Designing a minibinder against a DUF1684 domain-containing protein

The target is a DUF1684 domain-containing protein.

Target sequence: MSETPPGWADELRASRAEKDEFLDTHRQSPIPPEKRDEFDGLAYFEPDPEYRVEAEVTVHDEPEQLELDTSDGRSVRYDRVVTFDFELNGNDVELHGYQQPDEDLAEAPIFVPFRDKTTGPVTYDGGRYMDLATERALETGDVIPLDFNLAYSPFCAYSETFSCPLPPEENWLEVAIEAGEKDWQ

Starting binder: MKKDYVAAFFDKDGKLVDDFEAPNLEDKKEFLRKYLIPLMNGPRYVKEAYGPDAKMKIMTKEEFEELLKQ

Here is the predicted structure of the unmutated complex.
């Protein structure tokens, strides 16, 4: 049974409300100006502590490089810097985290693009993202929370003007992640 | 002491093309966790919006104001 910090759900809802405000009104919102009058906030799964998992970390001292396809038909280079292993609904799950080549593991967030069994009917068809901003560099054997309630849609879900990395096949999960942001439309 | 922070966005030629500011933060990590990740897709926004060679640099508002005087 997962354990959450005090006020976790309330803090999550407050952050979601702040994001709705940003998307509705901010000049840097990815929502095209002509669609903002129709925007009534994003859709989310309800906060669910079962999707805040304890993940065992493996740090790759010599990261493998890969190229991720982008939503506009290009590619972008990433290093696979960590692998997370955890249990979800009785299944052992593996998920990788990435950084761009010149980023420092201690300084830059770890990018976790993924697809799962909700992708396409319930959540954005291009997959979803998480970012991990750790206080210190991760080390192999660390166990950290990986909270899918923080999963969000790339800006490409709202506008074709963005060029967004697509999840690599190694991060296509065979389970349903019923947490985080749903498809907006 | 808490400060205001700015993410400055530079294109491939080093030209300042945009920025994002947030107030009353302990450090750059708090800025990243509270604002840049949840609202702006972290460091990827600048590359997604302005191209793969664009870069983000986080600084205090005081540092950003000094940059603008140049």
């Amino acid at each position: 049974m997962s354990e959450t910090p005090p006020g976790w759900a309330d803090e999550l809802r407050a952050s979601r409300a702040e994001k709705d405000e940003f998307l509705d009104t901010h000049r840097q919102s990815p929502i095209p100006p002509e669609k903002r009058d129709e925007f009534d906030g994003l859709a989310y799964f309800e906060p669910d502590p079962e999707y805040r998992v304890e993940a065992e970390v493996t740090v790759h001292d010599e990261p493998e490089q890969l190229e991720l396809d982008t939503s506009d038909g290009r590619s972008v280079r990433y290093d696979r810097v960590v692998t997370f292993d955890f249990e979800l609904n009785g299944n052992d799950v593996e998920l990788h985290g990435y950084q761009q080549p010149d980023e420092d593991l201690a300084e830059a967030p770890i990018f976790v693009p993924f697809r799962d069994k909700t992708t396409g009917p319930v959540t954005y068809d291009g997959g979803r993202y998480m970012d991990l901003a750790t206080e210190r560099a991760l080390e192999t054997g660390d166990v950290i929370p990986l909270d899918f309630n923080l999963a969000y849609s790339p800006f490409c879900a709202y506008s074709e003007t963005f060029s967004c990395p697509l999840p690599p096949e190694e991060n296509w999960l065979e389970v349903a992640i019923e947490a985080g942001e749903k498809d907006w439309q | 002491m808490k400060k205001d922070y700015v993410a400055a966005f530079f294109d491939k030629d080093g030209k300042l093309v945009d920025d994002f500011e947030a107030p009353n933060l302990e450090d750059k990590k708090e800025f990243l966790r509270k604002y840049l990740i949840p609202l702006m897709n972290g460091p990827r926004y600048v590359k997604e919006a302005y191209g793969p060679d664009a870069k983000m640099k986080i600084m205090t508002k005081e540092e950003f104001e000094e940059l603008l005087k140049q």

Every structure and binding effect described here is computed rather than measured, so however reasonable it looks, it remains a prediction.

What does L39P, in the binder's first helix, do to the starting design?

Prediction: The mutant scores far below it, so the start remains the running best. Leu39 rests against the target's Lys19 and Phe22, whereas proline reaches only Lys19. Binder Tyr45 gains a contact with target Gln28, but losing the hydrophobic contact probably matters more, and proline may also strain the helix.

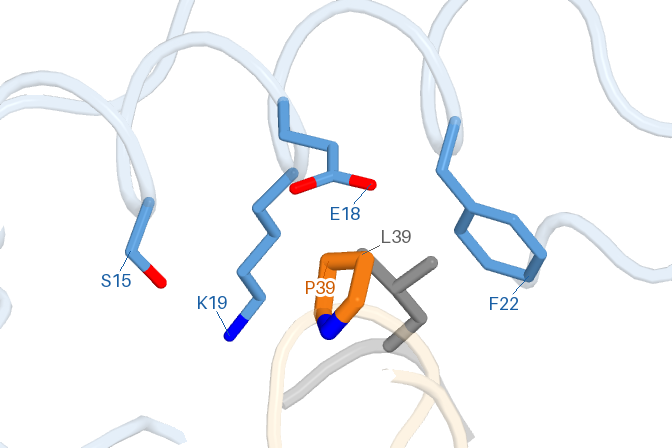
L39P beside target Ser15, Glu18, Lys19 and Phe22, with the old side chain gray, the new one orange and target residues blue. In every panel, a dashed line is a polar contact in that particular model; the text goes by what most predictions agree on, which may be fewer bonds.

How does R44M, which removes a charge from the binder's second helix, fare?

Prediction: It scores about level with the running best and is not kept. Arg44 lies against the target's Phe111 and Tyr129, forms a salt bridge with Asp131 and hydrogen-bonds to Tyr152. Methionine gives up both polar links, keeps Phe111 and Tyr129, and adds target Pro165, suggesting that nonpolar packing can stand in for those links.

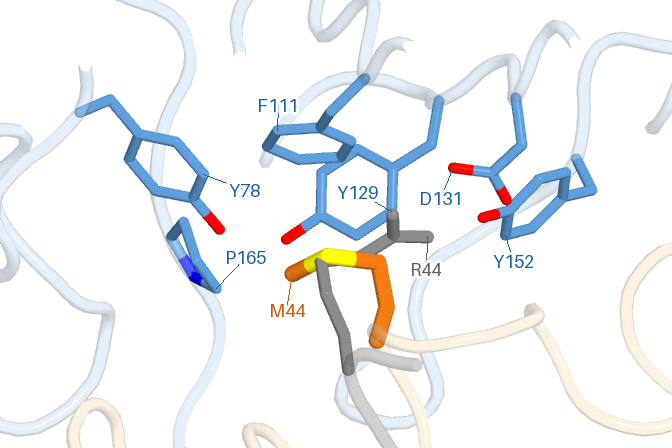
R44M among target Phe111, Tyr129, Asp131, Tyr152 and Pro165.

Back in the first helix, what comes of L39M?

Prediction: Binding is expected to stay about the same, and leucine remains. Methionine keeps target Phe22 and trades Lys19 for Glu18, while the backbone of binder Pro38 gains a hydrogen bond to Lys19. Unlike proline, both leucine and methionine suit a helix and reach Phe22, which may be why they are interchangeable.

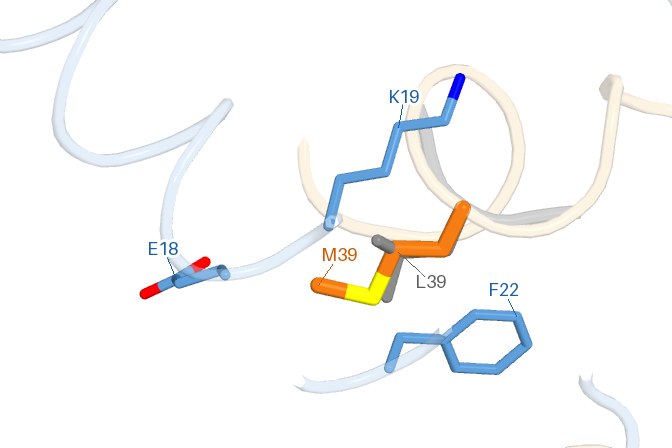
L39M with target Glu18, Lys19 and Phe22.

What if N41Y places an aromatic ring in the loop between the binder's helices?

Prediction: This mutant is predicted to bind far worse than the running best. Asn41 nestles against the target's Tyr152 and Phe155, but tyrosine instead touches and hydrogen-bonds to Gln28. Binder Met40 leaves target Phe22 and Gln28 for the vacated rings, and binder Pro43 loses target Pro109. The bulkier residue seems to disturb its whole neighborhood.

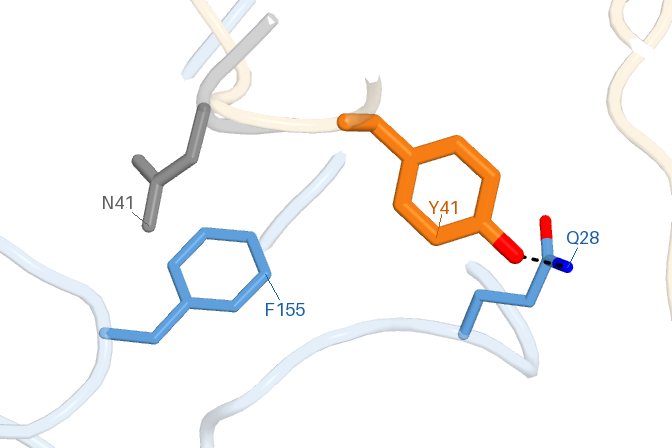
N41Y near target Gln28 and Phe155, with the old binder laid onto the new pose.

In the binder's second strand, what follows when F20W enlarges a ring?

Prediction: The mutant scores below the running best. Phe20 touches both Phe22 and His26 of the target, while tryptophan retains only His26. The larger ring may fit this spot less comfortably.

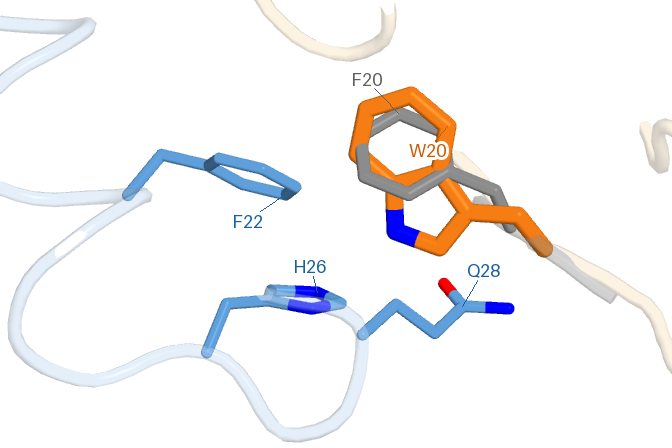
F20W alongside target Phe22, His26 and Gln28.

On the same strand, how does D18Y compare?

Prediction: It is predicted to bind worse than the running best. Asp18 makes a salt bridge with target Arg27 and a hydrogen bond to Gln28. Tyrosine leans on both and hydrogen-bonds to His26, but cannot pair charges. The backbone of binder Asp19 also loses its bond to Arg27, and a new salt bridge from binder Lys47 to target Asp102 apparently fails to compensate.

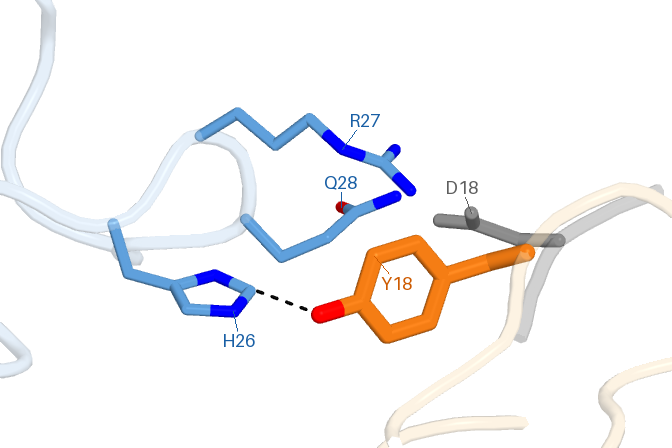
D18Y facing target His26, Arg27 and Gln28.

And D18F, the same ring without its hydroxyl?

Prediction: This also scores below the running best. Phenylalanine contacts the target's His26, Arg27 and Gln28 with neither of aspartate's polar bonds, and binder Asp19 loses its backbone bond to Gln28. Together, the two mutants suggest that this target loop prefers a small acidic partner to a broad ring.

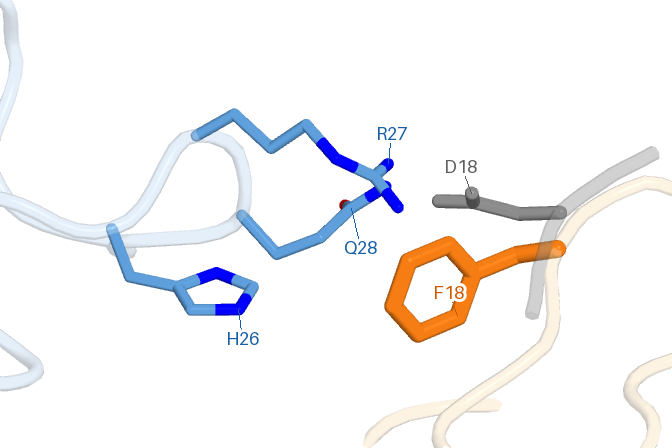
D18F facing target His26, Arg27 and Gln28.

What happens when L32K adds a positive charge to the first helix?

Prediction: The binder is predicted to bind worse than the running best. Leucine's contact with target Pro109 gives way to a salt bridge with Glu107. Meanwhile, binder Lys29 loses its hydrogen bonds to the target backbone at Ala106 and Thr134, and binder Arg33 loses its salt bridge with target Glu135. One new charge pair seems a poor trade for all that.

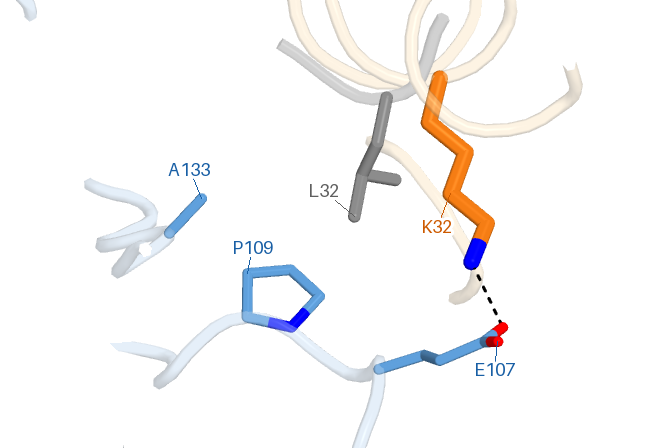
L32K near target Glu107, Pro109 and Ala133.

Early in the second helix, what is the effect of P43I?

Prediction: It scores far below the running best. Pro43 sits against target Pro109, but isoleucine finds no lasting partner. The binder shifts on the target, losing hydrogen bonds made by its Asp19 and Lys29. Proline is often comfortable near the start of a helix, and here its compact ring probably helps seat the binder.

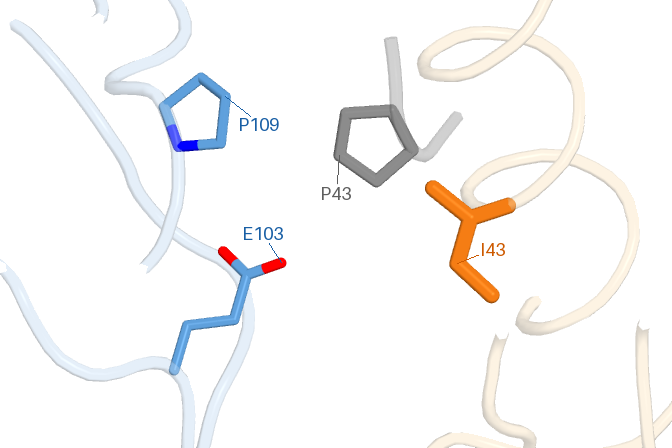
P43I with target Glu103 and Pro109.

Where does M40V, at the end of the first helix, land?

Prediction: It scores below the running best. Met40 spans the target's Phe22 and Gln28, while the shorter, branched valine touches Phe22 alone. Reach may matter here, as may valine's weaker preference for helices.

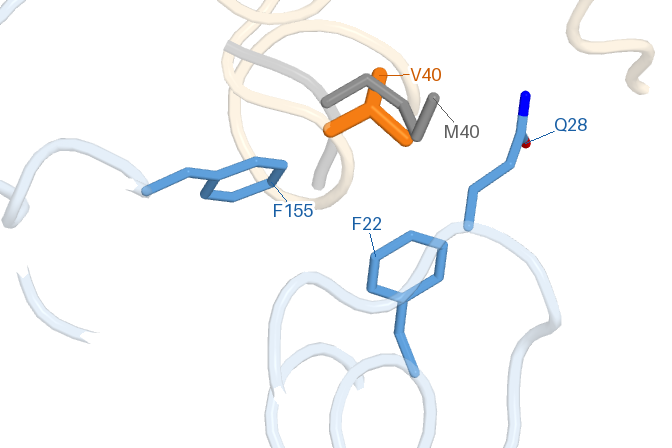
M40V beside target Phe22, Gln28 and Phe155.

What about K47I, which exchanges a charged side chain for a hydrophobic one in the second helix?

Prediction: The mutant is predicted to bind better and becomes the running best. Lys47 lies against target Gln100, whereas isoleucine settles on Pro165, and binder Pro52 gains a contact with target Arg74. The nonpolar ring of Pro165 is plausibly a good match for isoleucine.

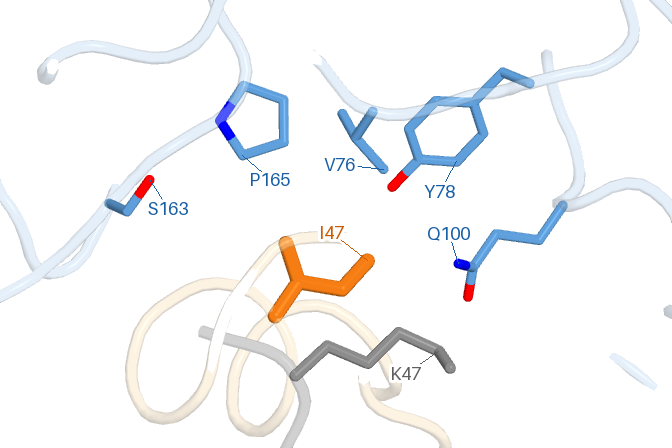
K47I among target Val76, Tyr78, Gln100, Ser163 and Pro165.

With Ile47 carried forward, what does R44Y do in the same helix?

Prediction: It scores on a par with the running best, so arginine stays. Tyrosine keeps target Phe111, exchanges Tyr129 for Tyr78, and touches Asp131 without a salt bridge. As with methionine, the positive charge appears dispensable.

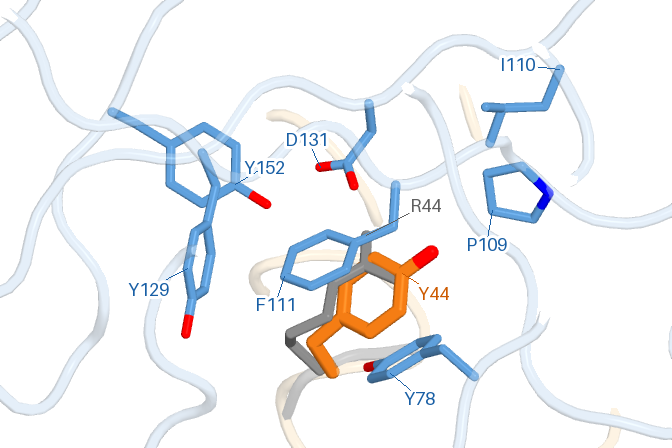
R44Y among target Tyr78, Phe111, Tyr129 and Asp131.

One residue along, how does the substitution Y45V turn out?

Prediction: Modelled binding is essentially unchanged, and the running best stands. In that design Tyr45 contacts only Phe155 of the target, and valine does the same. A small hydrophobic group therefore seems sufficient.

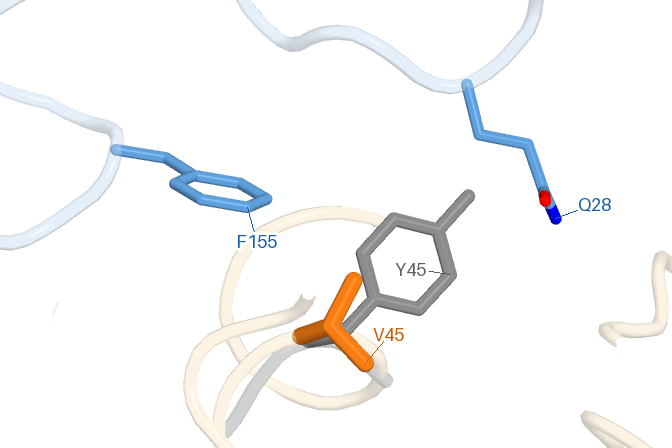
Y45V near target Gln28 and Phe155.

In the loop between the helices, what does N41T bring?

Prediction: The mutant roughly ties with the running best and is set aside. Threonine holds on to target Tyr152 but gives up Phe155. Compared with the earlier tyrosine, this suggests that staying small matters more here than keeping every contact.

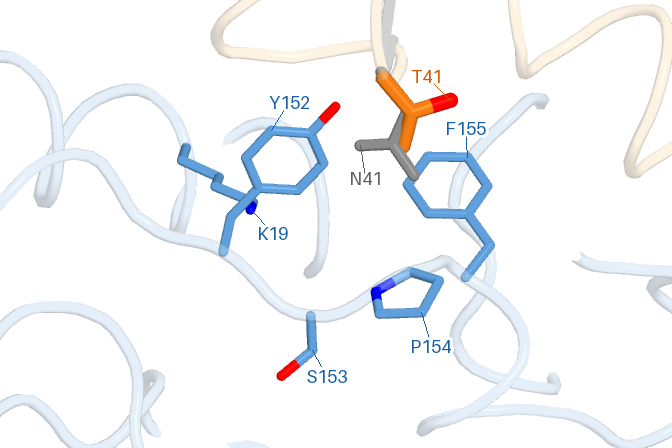
N41T beside target Tyr152, Ser153, Pro154 and Phe155.

What if R44E reverses the charge at position 44 in the second helix?

Prediction: It scores above the running best and takes its place. Like arginine, glutamate lies against the target's Phe111 and Tyr129, but the salt bridge with Asp131 becomes a close approach of two negative charges, which would normally repel. The backbone of binder Asn41 gains a hydrogen bond to target Tyr152, while binder Glu48 stops packing against target Phe155. The new bond may help, but the contacts do not clearly explain the gain.

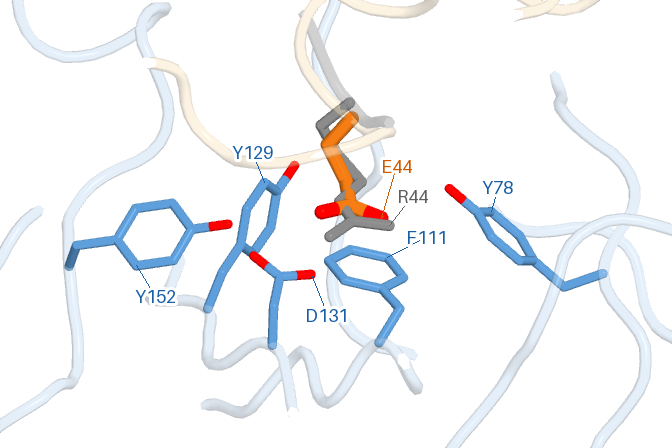
R44E among target Phe111, Tyr129, Asp131 and Tyr152.

The best design overall carries K47I and R44E. It is predicted to bind far better than the start, and its interface is modelled with confidence.

Final binder: MKKDYVAAFFDKDGKLVDDFEAPNLEDKKEFLRKYLIPLMNGPEYVIEAYGPDAKMKIMTKEEFEELLKQ

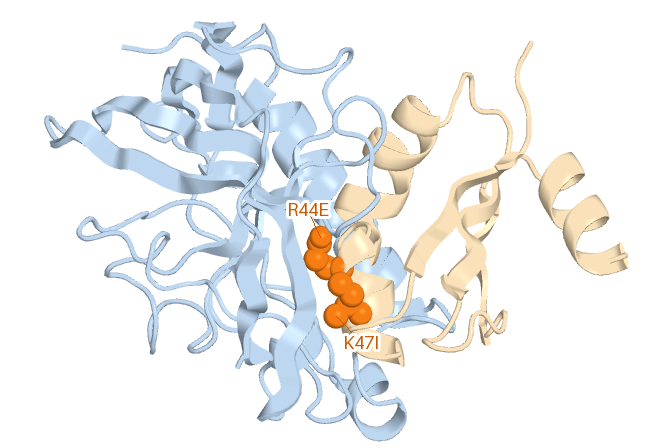
The final complex, with the target pale blue, the binder pale orange, and the substituted Glu44 and Ile47 side chains as orange spheres.

So what does this target want from a binder? Along the binder's second strand, the predictions favor an acidic Asp18 and the backbone of Asp19 bonding to target Arg27 and Gln28, with Phe20 against target His26. In the first helix they favor hydrophobic side chains with enough reach: Leu32 on target Pro109, leucine or methionine at 39 on target Phe22, and Met40 across target Phe22 and Gln28. Binder Lys29 and Arg33 add polar links alongside.

Further on, the predictions favor a small residue at 41 beside target Tyr152, Pro43 against target Pro109, and hydrophobic Ile47 by target Val76 and Pro165. Position 45 accepts tyrosine or valine against target Phe155. Every residue tried at 44 touches target Phe111, and glutamate does best, for reasons that remain unclear.

The substitutions to avoid most, by these predictions, are proline at 39, tyrosine at 41 and isoleucine at 43. Aromatic rings at 18, tryptophan at 20, lysine at 32 and valine at 40 carry smaller but clear predicted costs.